A lysine sits on one strand of this target, a GTP-binding protein from Pseudomonas, at a site that mixes charged and hydrophobic side chains. The binder is a nanobody, numbered sequentially along its chain. Every structure and binding effect here is a computed prediction, and none was measured.

Target sequence: MFSSWTWQQTATLNIERLRGWLQVLPSDVFRVKGLVVLAQSSSAHWLQHVGSRSQFLPATDEAMVNVSRLVFIARRGFDGWDALERGLQACKITEDERT

Starting nanobody: QVQLQESGGGLVMTGGSLRLSCAVSGRTSSLNVMAWFRQAPGKEREFVSGMLLLIGDTYSADSVKDRFTISRDKTKNTVYLQMNSLKPEDTAVYYCAATSLTRVVFGDDTSQYDYWGQGTQVTVSS

Co-folded model of the target and the binder:
Amino acid sequence: MFSSWTWQQTATLNIERLRGWLQVLPSDVFRVKGLVVLAQSSSAHWLQHVGSRSQFLPATDEAMVNVSRLVFIARRGFDGWDALERGLQACKITEDERT
Amino acid sequence: QVQLQESGGGLVMTGGSLRLSCAVSGRTSSLNVMAWFRQAPGKEREFVSGMLLLIGDTYSADSVKDRFTISRDKTKNTVYLQMNSLKPEDTAVYYCAATSLTRVVFGDDTSQYDYWGQGTQVTVSS
Repeated sequence: MFSSWTWQQTATLNIERLRGWLQVLPSDVFRVKGLVVLAQSSSAHWLQHVGSRSQFLPATDEAMVNVSRLVFIARRGFDGWDALERGLQACKITEDERT
Repeated sequence: QVQLQESGGGLVMTGGSLRLSCAVSGRTSSLNVMAWFRQAPGKEREFVSGMLLLIGDTYSADSVKDRFTISRDKTKNTVYLQMNSLKPEDTAVYYCAATSLTRVVFGDDTSQYDYWGQGTQVTVSS
């Protein structure tokens, strides 16, 4: 039995903050998968995060995509989704980073 | 406004196979999860198998996970349930269900699903 959370926004993410945040996810979160738009990248990337391993693979067949979409998979009864959403919002690039 | 229509049910012998189809129409881009449920006479609806549509990951009830496979054909907007090694205890009405909820707990909680098909009867004879 699992619970899931789908997050979707027109959002560009900082890869270093995202990598760091993925390493400190609660242990009840088993997997994160989806498509992310990363700062200073020519393409979106497929993200797969399982255990402590994060993989980013260029999504070369996803032209014209500017929407980041992630699915989180956790233990049934996990109740930390709001905190995860706040942490993910902190991975979005800031105005200073858009230059 | 999503419509679901199941097909493929029928009578089959123990050990046989069936493939159920769920045709999906309407505003399908907002859907996040699709699942199959079943209901035997006198019992509650129970979860059979589900799919996270964005990433394609699937989950099945322990009683069927080595025999039933949920899959999807995006080009036809159709979700399938392949049922192999059927047993008499698989006899039920099978329902396709869908939800646009962003937070979903897999299992028997049917209240999470906003859209349901009419059901298709599967009867497994000995």

That lysine is K33. At the start, the binder's CDR2 lies against target K33, R69, V71 and I73, while its CDR3 pairs with the strand running from target F2 to T6. Each mutant makes one replacement in the binder and is compared with the working design, the best found so far.

## Histidine at 102

Q: Binder T102, in CDR3, forms a backbone hydrogen bond with target T6. What does T to H at position 102 do?

A: The mutant ranks lower and is dropped. H102 keeps the backbone bond, so the contacts do not explain the decline.

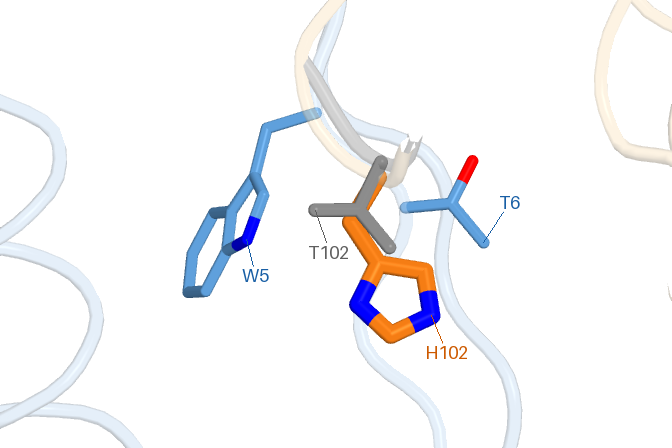
T to H at position 102 near target W5 and T6, with the old side chain gray, the new one orange and target residues blue. Dashes in these pictures mark polar contacts in a single prediction; the discussion ignores those that don't recur across predictions.

## Asparagine at 102

Q: Starting from the same threonine and its bond to target T6, how does T to N at position 102 fare?

A: It ranks about level, so T102 stays. The bond persists, as suits a contact made through the main chain.

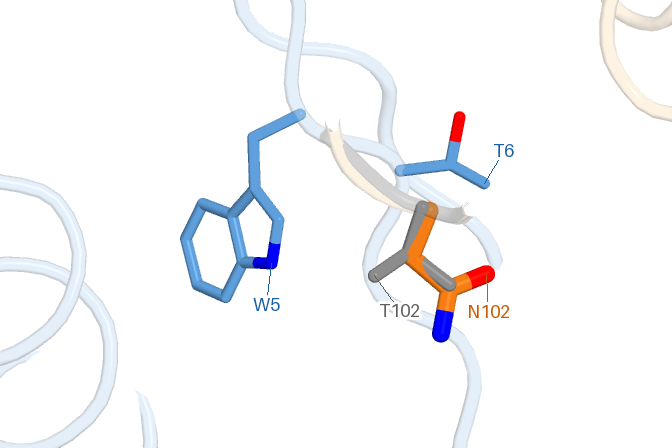
T to N at position 102, with target W5 and T6.

## Threonine at 57

Q: Binder D57, in CDR2, rests against target K33 and forms a salt bridge with it. What follows from D to T at position 57?

A: The predicted effect is negative. T57 only grazes target K33 and I73, and losing the charge pair is the likely cost.

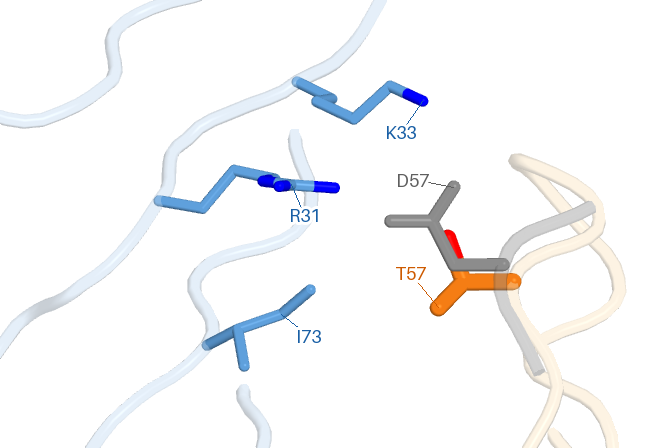
D to T at position 57, with target R31, K33 and I73.

## Leucine at 32

Q: Binder N32, in CDR1, lies against target T6. How does N to L at position 32 compare?

A: It scores above the start and becomes the working design. L32 still meets T6, and a nonpolar side chain may suit that threonine's methyl group better than an amide does. Elsewhere, binder L54 gains contact with target Q8, while binder V104 loses one hydrogen bond to target S4.

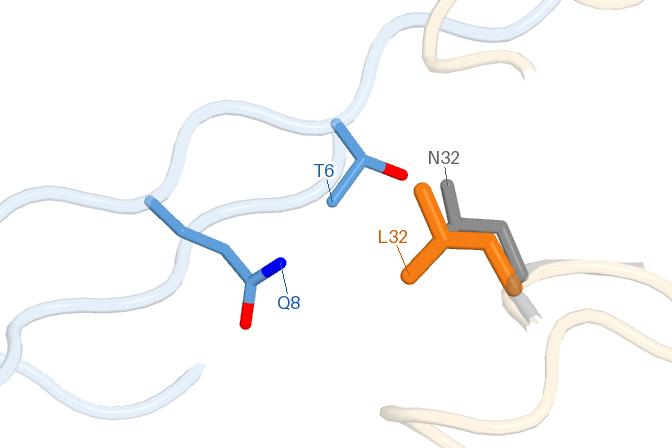
N to L at position 32, with target T6 and Q8.

## Asparagine at 102 alongside L32

Q: Binder T102 still bonds to the backbone of target T6. With L32 present, what does T to N at position 102 do?

A: The ranking hardly moves, and threonine remains. N102 keeps the bond and adds packing against T6, and binder V104 regains its lost bond to target S4, without any clear predicted benefit.

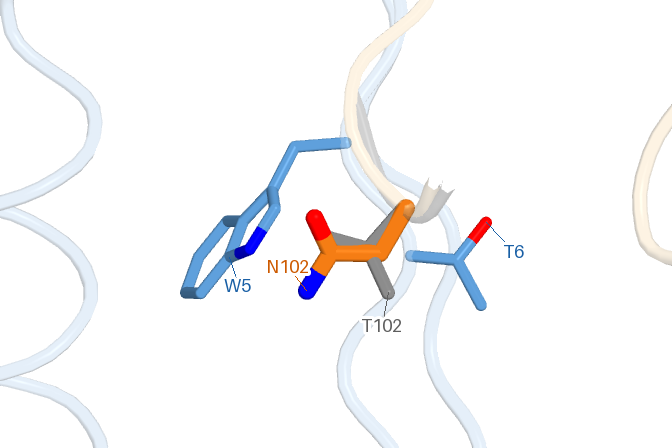
T to N at position 102, beside target W5 and T6.

## Phenylalanine at 54

Q: Binder L54, in CDR2, touches target Q8 and R69. What comes of L to F at position 54?

A: The replacement is computed to be favorable and joins L32 in the working design. F54 gives up Q8, keeps R69 and reaches target G34 and W46. Glycine has no side chain, which probably leaves room for a broad ring to settle near the tryptophan and arginine.

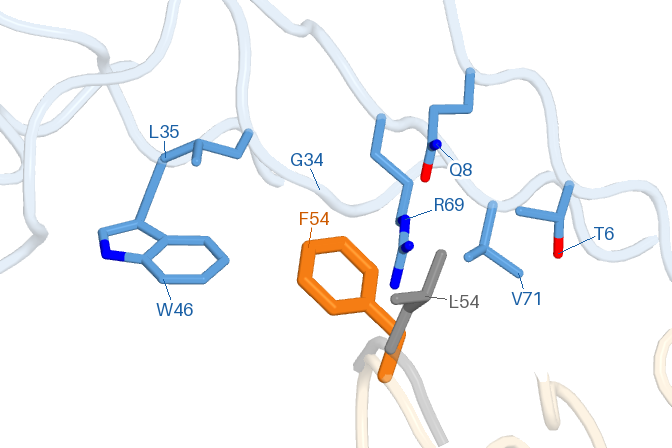
L to F at position 54, with target Q8, G34, W46, R69 and V71.

## Aspartate at 55

Q: Binder I55, in CDR2, sits against target K33 and V71. What happens with I to D at position 55?

A: The mutant ranks far lower. D55 forms a salt bridge with K33 but loses V71. Among other shifts, binder L52 leaves target S4 and V71, and binder F54 leaves target W46. The new charge pair apparently cannot repay the disturbed nonpolar packing.

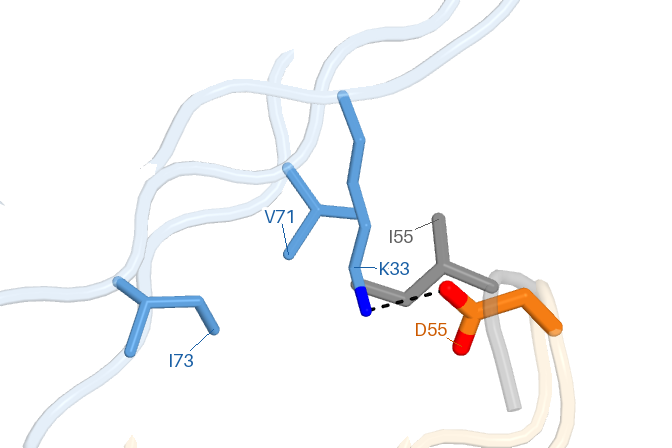
I to D at position 55, with target K33, V71 and I73.

## Leucine at 106

Q: Binder F106, in CDR3, packs against target F2 and bonds to it backbone to backbone. How does F to L at position 106 fare?

A: The predicted effect is about neutral, so F106 stays. L106 keeps the hydrogen bond but loses the packing, which suggests that the ring contributes little.

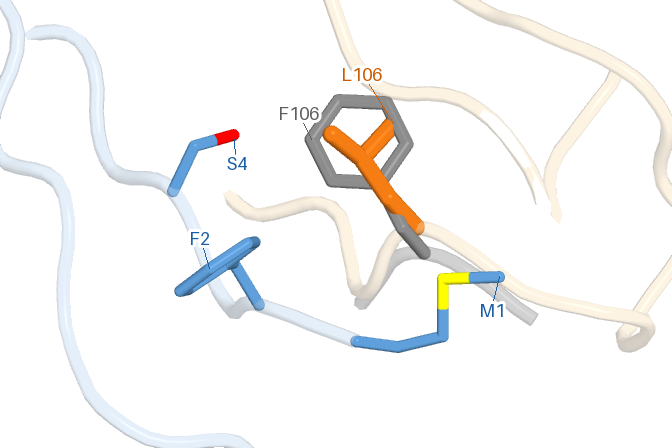
F to L at position 106, with target M1, F2 and S4.

## Tyrosine at 57

Q: In the working design, binder D57 forms salt bridges with target R31 and K33. What does D to Y at position 57 bring?

A: It scores below the working design. Y57 lies against target F2 and I73, and binder Y59 picks up target M1, but the salt bridges are gone. As with threonine, the missing negative charge is the probable cause.

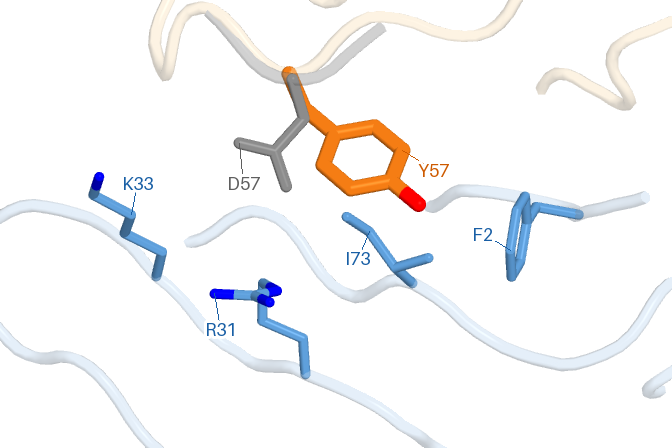
D to Y at position 57, with target F2, R31, K33 and I73.

## Tyrosine at 107

Q: Binder G107, in CDR3, only brushes target M1. What follows from G to Y at position 107?

A: The predicted effect is strongly negative. Y107 contacts target F2, S3 and S4 and hydrogen-bonds to S4, but binder F106 loses its backbone bond to F2. The loop seems to rearrange around the added bulk at the expense of strand pairing.

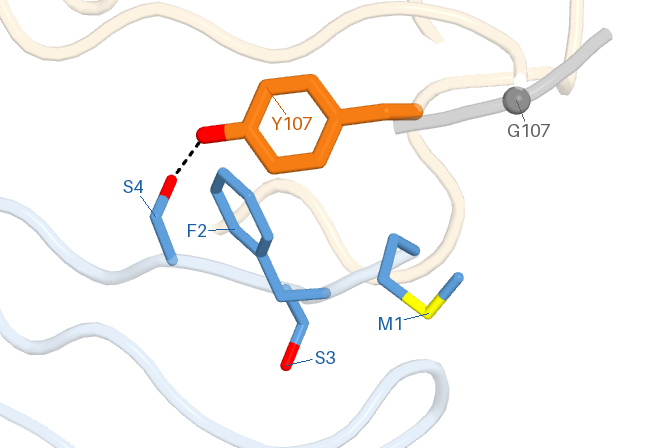
G to Y at position 107, with target M1, F2, S3 and S4.

## Isoleucine at 52

Q: Binder L52, in CDR2, touches target S4 and V71. How does L to I at position 52 compare?

A: The two rank about equally, and leucine is retained. I52 loses S4 but holds V71, so either aliphatic shape appears to serve here.

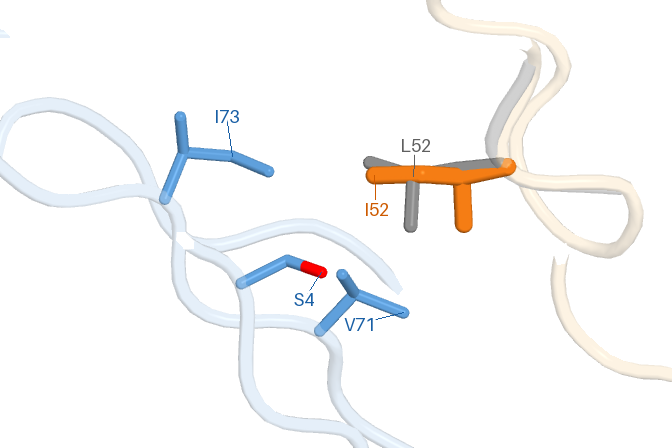
L to I at position 52, with target S4, V71 and I73.

## Isoleucine at 106

Q: Binder F106 has both backbone and side-chain contact with target F2. What does F to I at position 106 do?

A: It scores roughly even and is not adopted. I106 preserves both kinds of contact, although binder L52 slips off target S4 and V71. An aromatic ring again looks optional at 106.

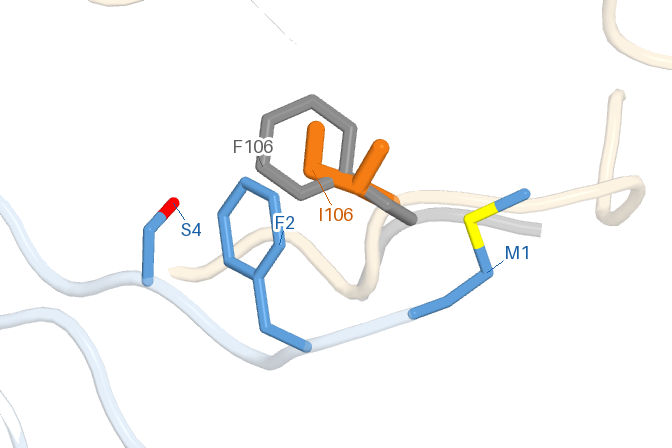
F to I at position 106, with target M1, F2 and S4.

## Tyrosine at 103

Q: Binder R103, in CDR3, lies against target W5 and W81 and forms a salt bridge with the helix residue D82. What comes of R to Y at position 103?

A: This is computed to be unfavorable. Y103 keeps both tryptophans and adds target S3, but the salt bridge disappears. Arginine probably fits because it offers both a long packing surface and a positive tip.

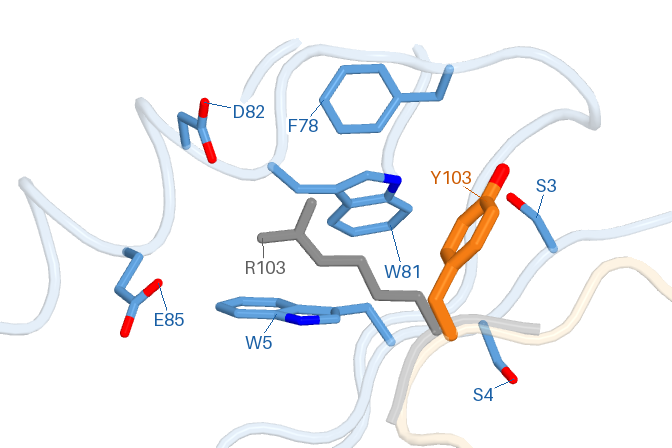
R to Y at position 103, with target S3, W5, W81 and D82.

## Histidine at 55

Q: Binder I55 covers target K33 and V71. How does I to H at position 55 fare?

A: It scores far below the working design. H55 touches the same residues, yet binder F54 loses target G34 and W46. Aspartate also broke the W46 contact, so a polar residue at 55 may unseat the neighboring ring.

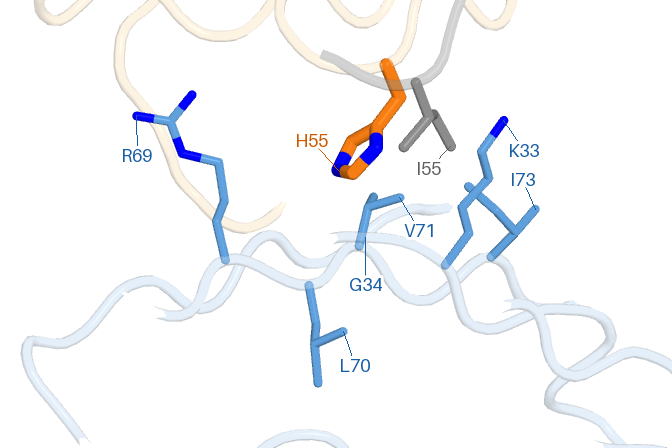
I to H at position 55, with target K33, G34, R69 and V71.

## Asparagine at 54

Q: Binder F54 rests on target G34, W46 and R69. What happens with F to N at position 54?

A: The ranking falls steeply. N54 makes only faint contact with target T6, R69 and V71, and is probably too small and polar to cover the patch.

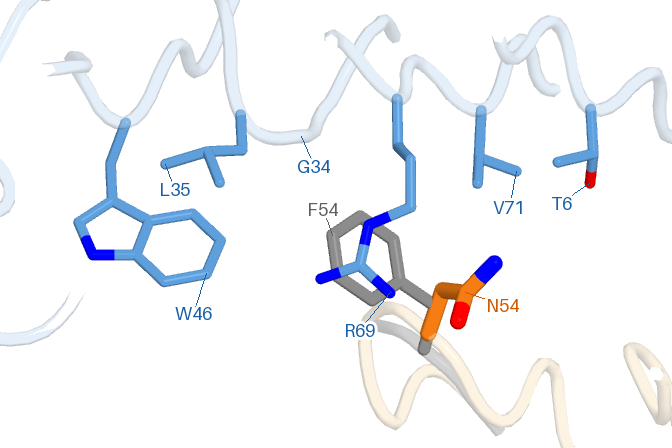
F to N at position 54, with target T6, G34, W46, R69 and V71.

## Glutamine at 54

Q: With binder F54 again on target G34, W46 and R69, what does F to Q at position 54 do?

A: The mutant ranks lower. Q54 hydrogen-bonds to target Q8 but gives up the ring's packing, which the polar contact seems unable to replace.

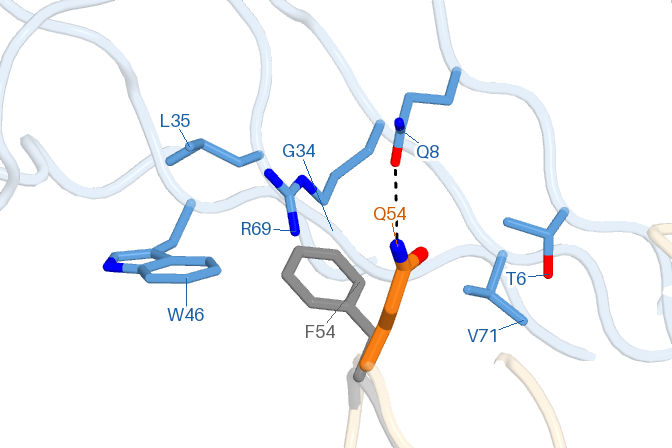
F to Q at position 54, with target Q8, G34, W46 and R69.

## Arginine at 107

Q: Binder G107 has just a glancing contact with target M1. What follows from G to R at position 107?

A: The predicted effect is negative. R107 merely skims target R76, and the contacts offer no clear cause. Taken with tyrosine, this hints that the loop needs glycine's small size or flexibility.

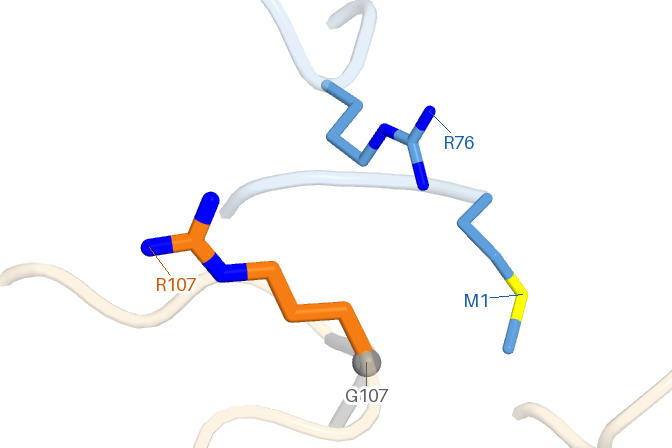
G to R at position 107, with target M1 and R76.

## Glutamate at 54

Q: The ring of binder F54 meets target G34, W46 and R69. How does F to E at position 54 compare?

A: It is computed to be highly unfavorable. E54 touches target R69 and V71 and forms a salt bridge with R69, but leaves G34 and W46. Like the amides, it suggests that this patch prefers a broad hydrophobic surface.

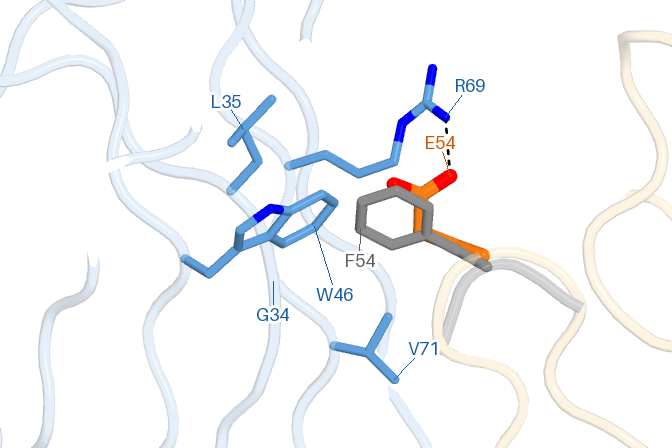
F to E at position 54, with target G34, W46, R69 and V71.

## Asparagine at 102 alongside L32 and F54

Q: Binder T102 retains its backbone bond with target T6. With L32 and F54 present, what does T to N at position 102 do?

A: The ranking is essentially unchanged, and T102 stays. N102 keeps the bond and packs against T6, a contact that again appears to add little.

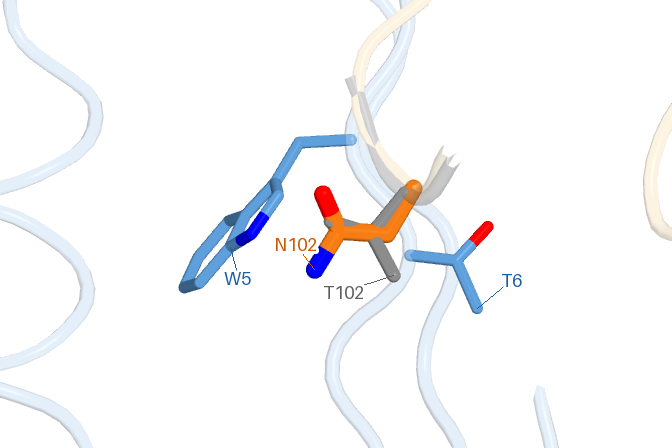
T to N at position 102, next to target W5 and T6.

## What this target wants

The best design carries N to L at position 32 and L to F at position 54. It ranks far higher than the start, and its interface is predicted with confidence.

Final nanobody: QVQLQESGGGLVMTGGSLRLSCAVSGRTSSLLVMAWFRQAPGKEREFVSGMLLFIGDTYSADSVKDRFTISRDKTKNTVYLQMNSLKPEDTAVYYCAATSLTRVVFGDDTSQYDYWGQGTQVTVSS

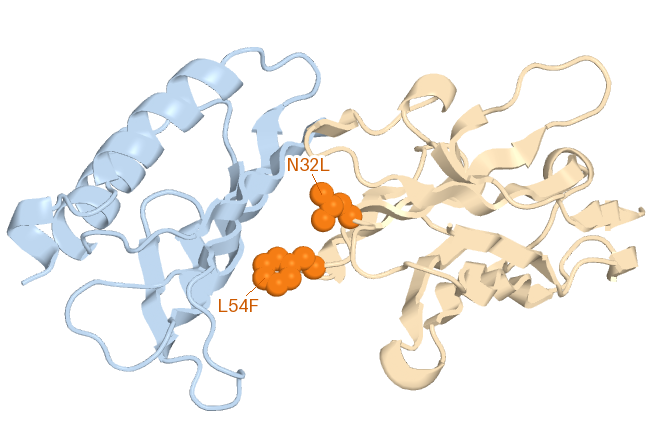
The final complex, with the target pale blue, the binder pale orange and side chains that differ from the start as orange spheres.

The predictions favor a hydrophobic core in CDR2: phenylalanine at binder position 54 against target G34, W46 and R69, isoleucine at 55 against target K33 and V71, and leucine or isoleucine at 52. In CDR1, they prefer leucine to asparagine at 32, against target T6. They also favor complementary charges, with binder D57 facing target R31 and K33, and binder R103 reaching target D82 beside W5 and W81.

Binder positions 102, 104 and 106 pair through their backbones with target T6, S4 and F2. Threonine or asparagine serves at 102, and phenylalanine, leucine or isoleucine at 106.

The predictions disfavor histidine at 102, bulk in place of binder G107, and loss of the charge at 57 or 103. They also weigh against polar or charged residues at 54 and 55, even those that form a new salt bridge.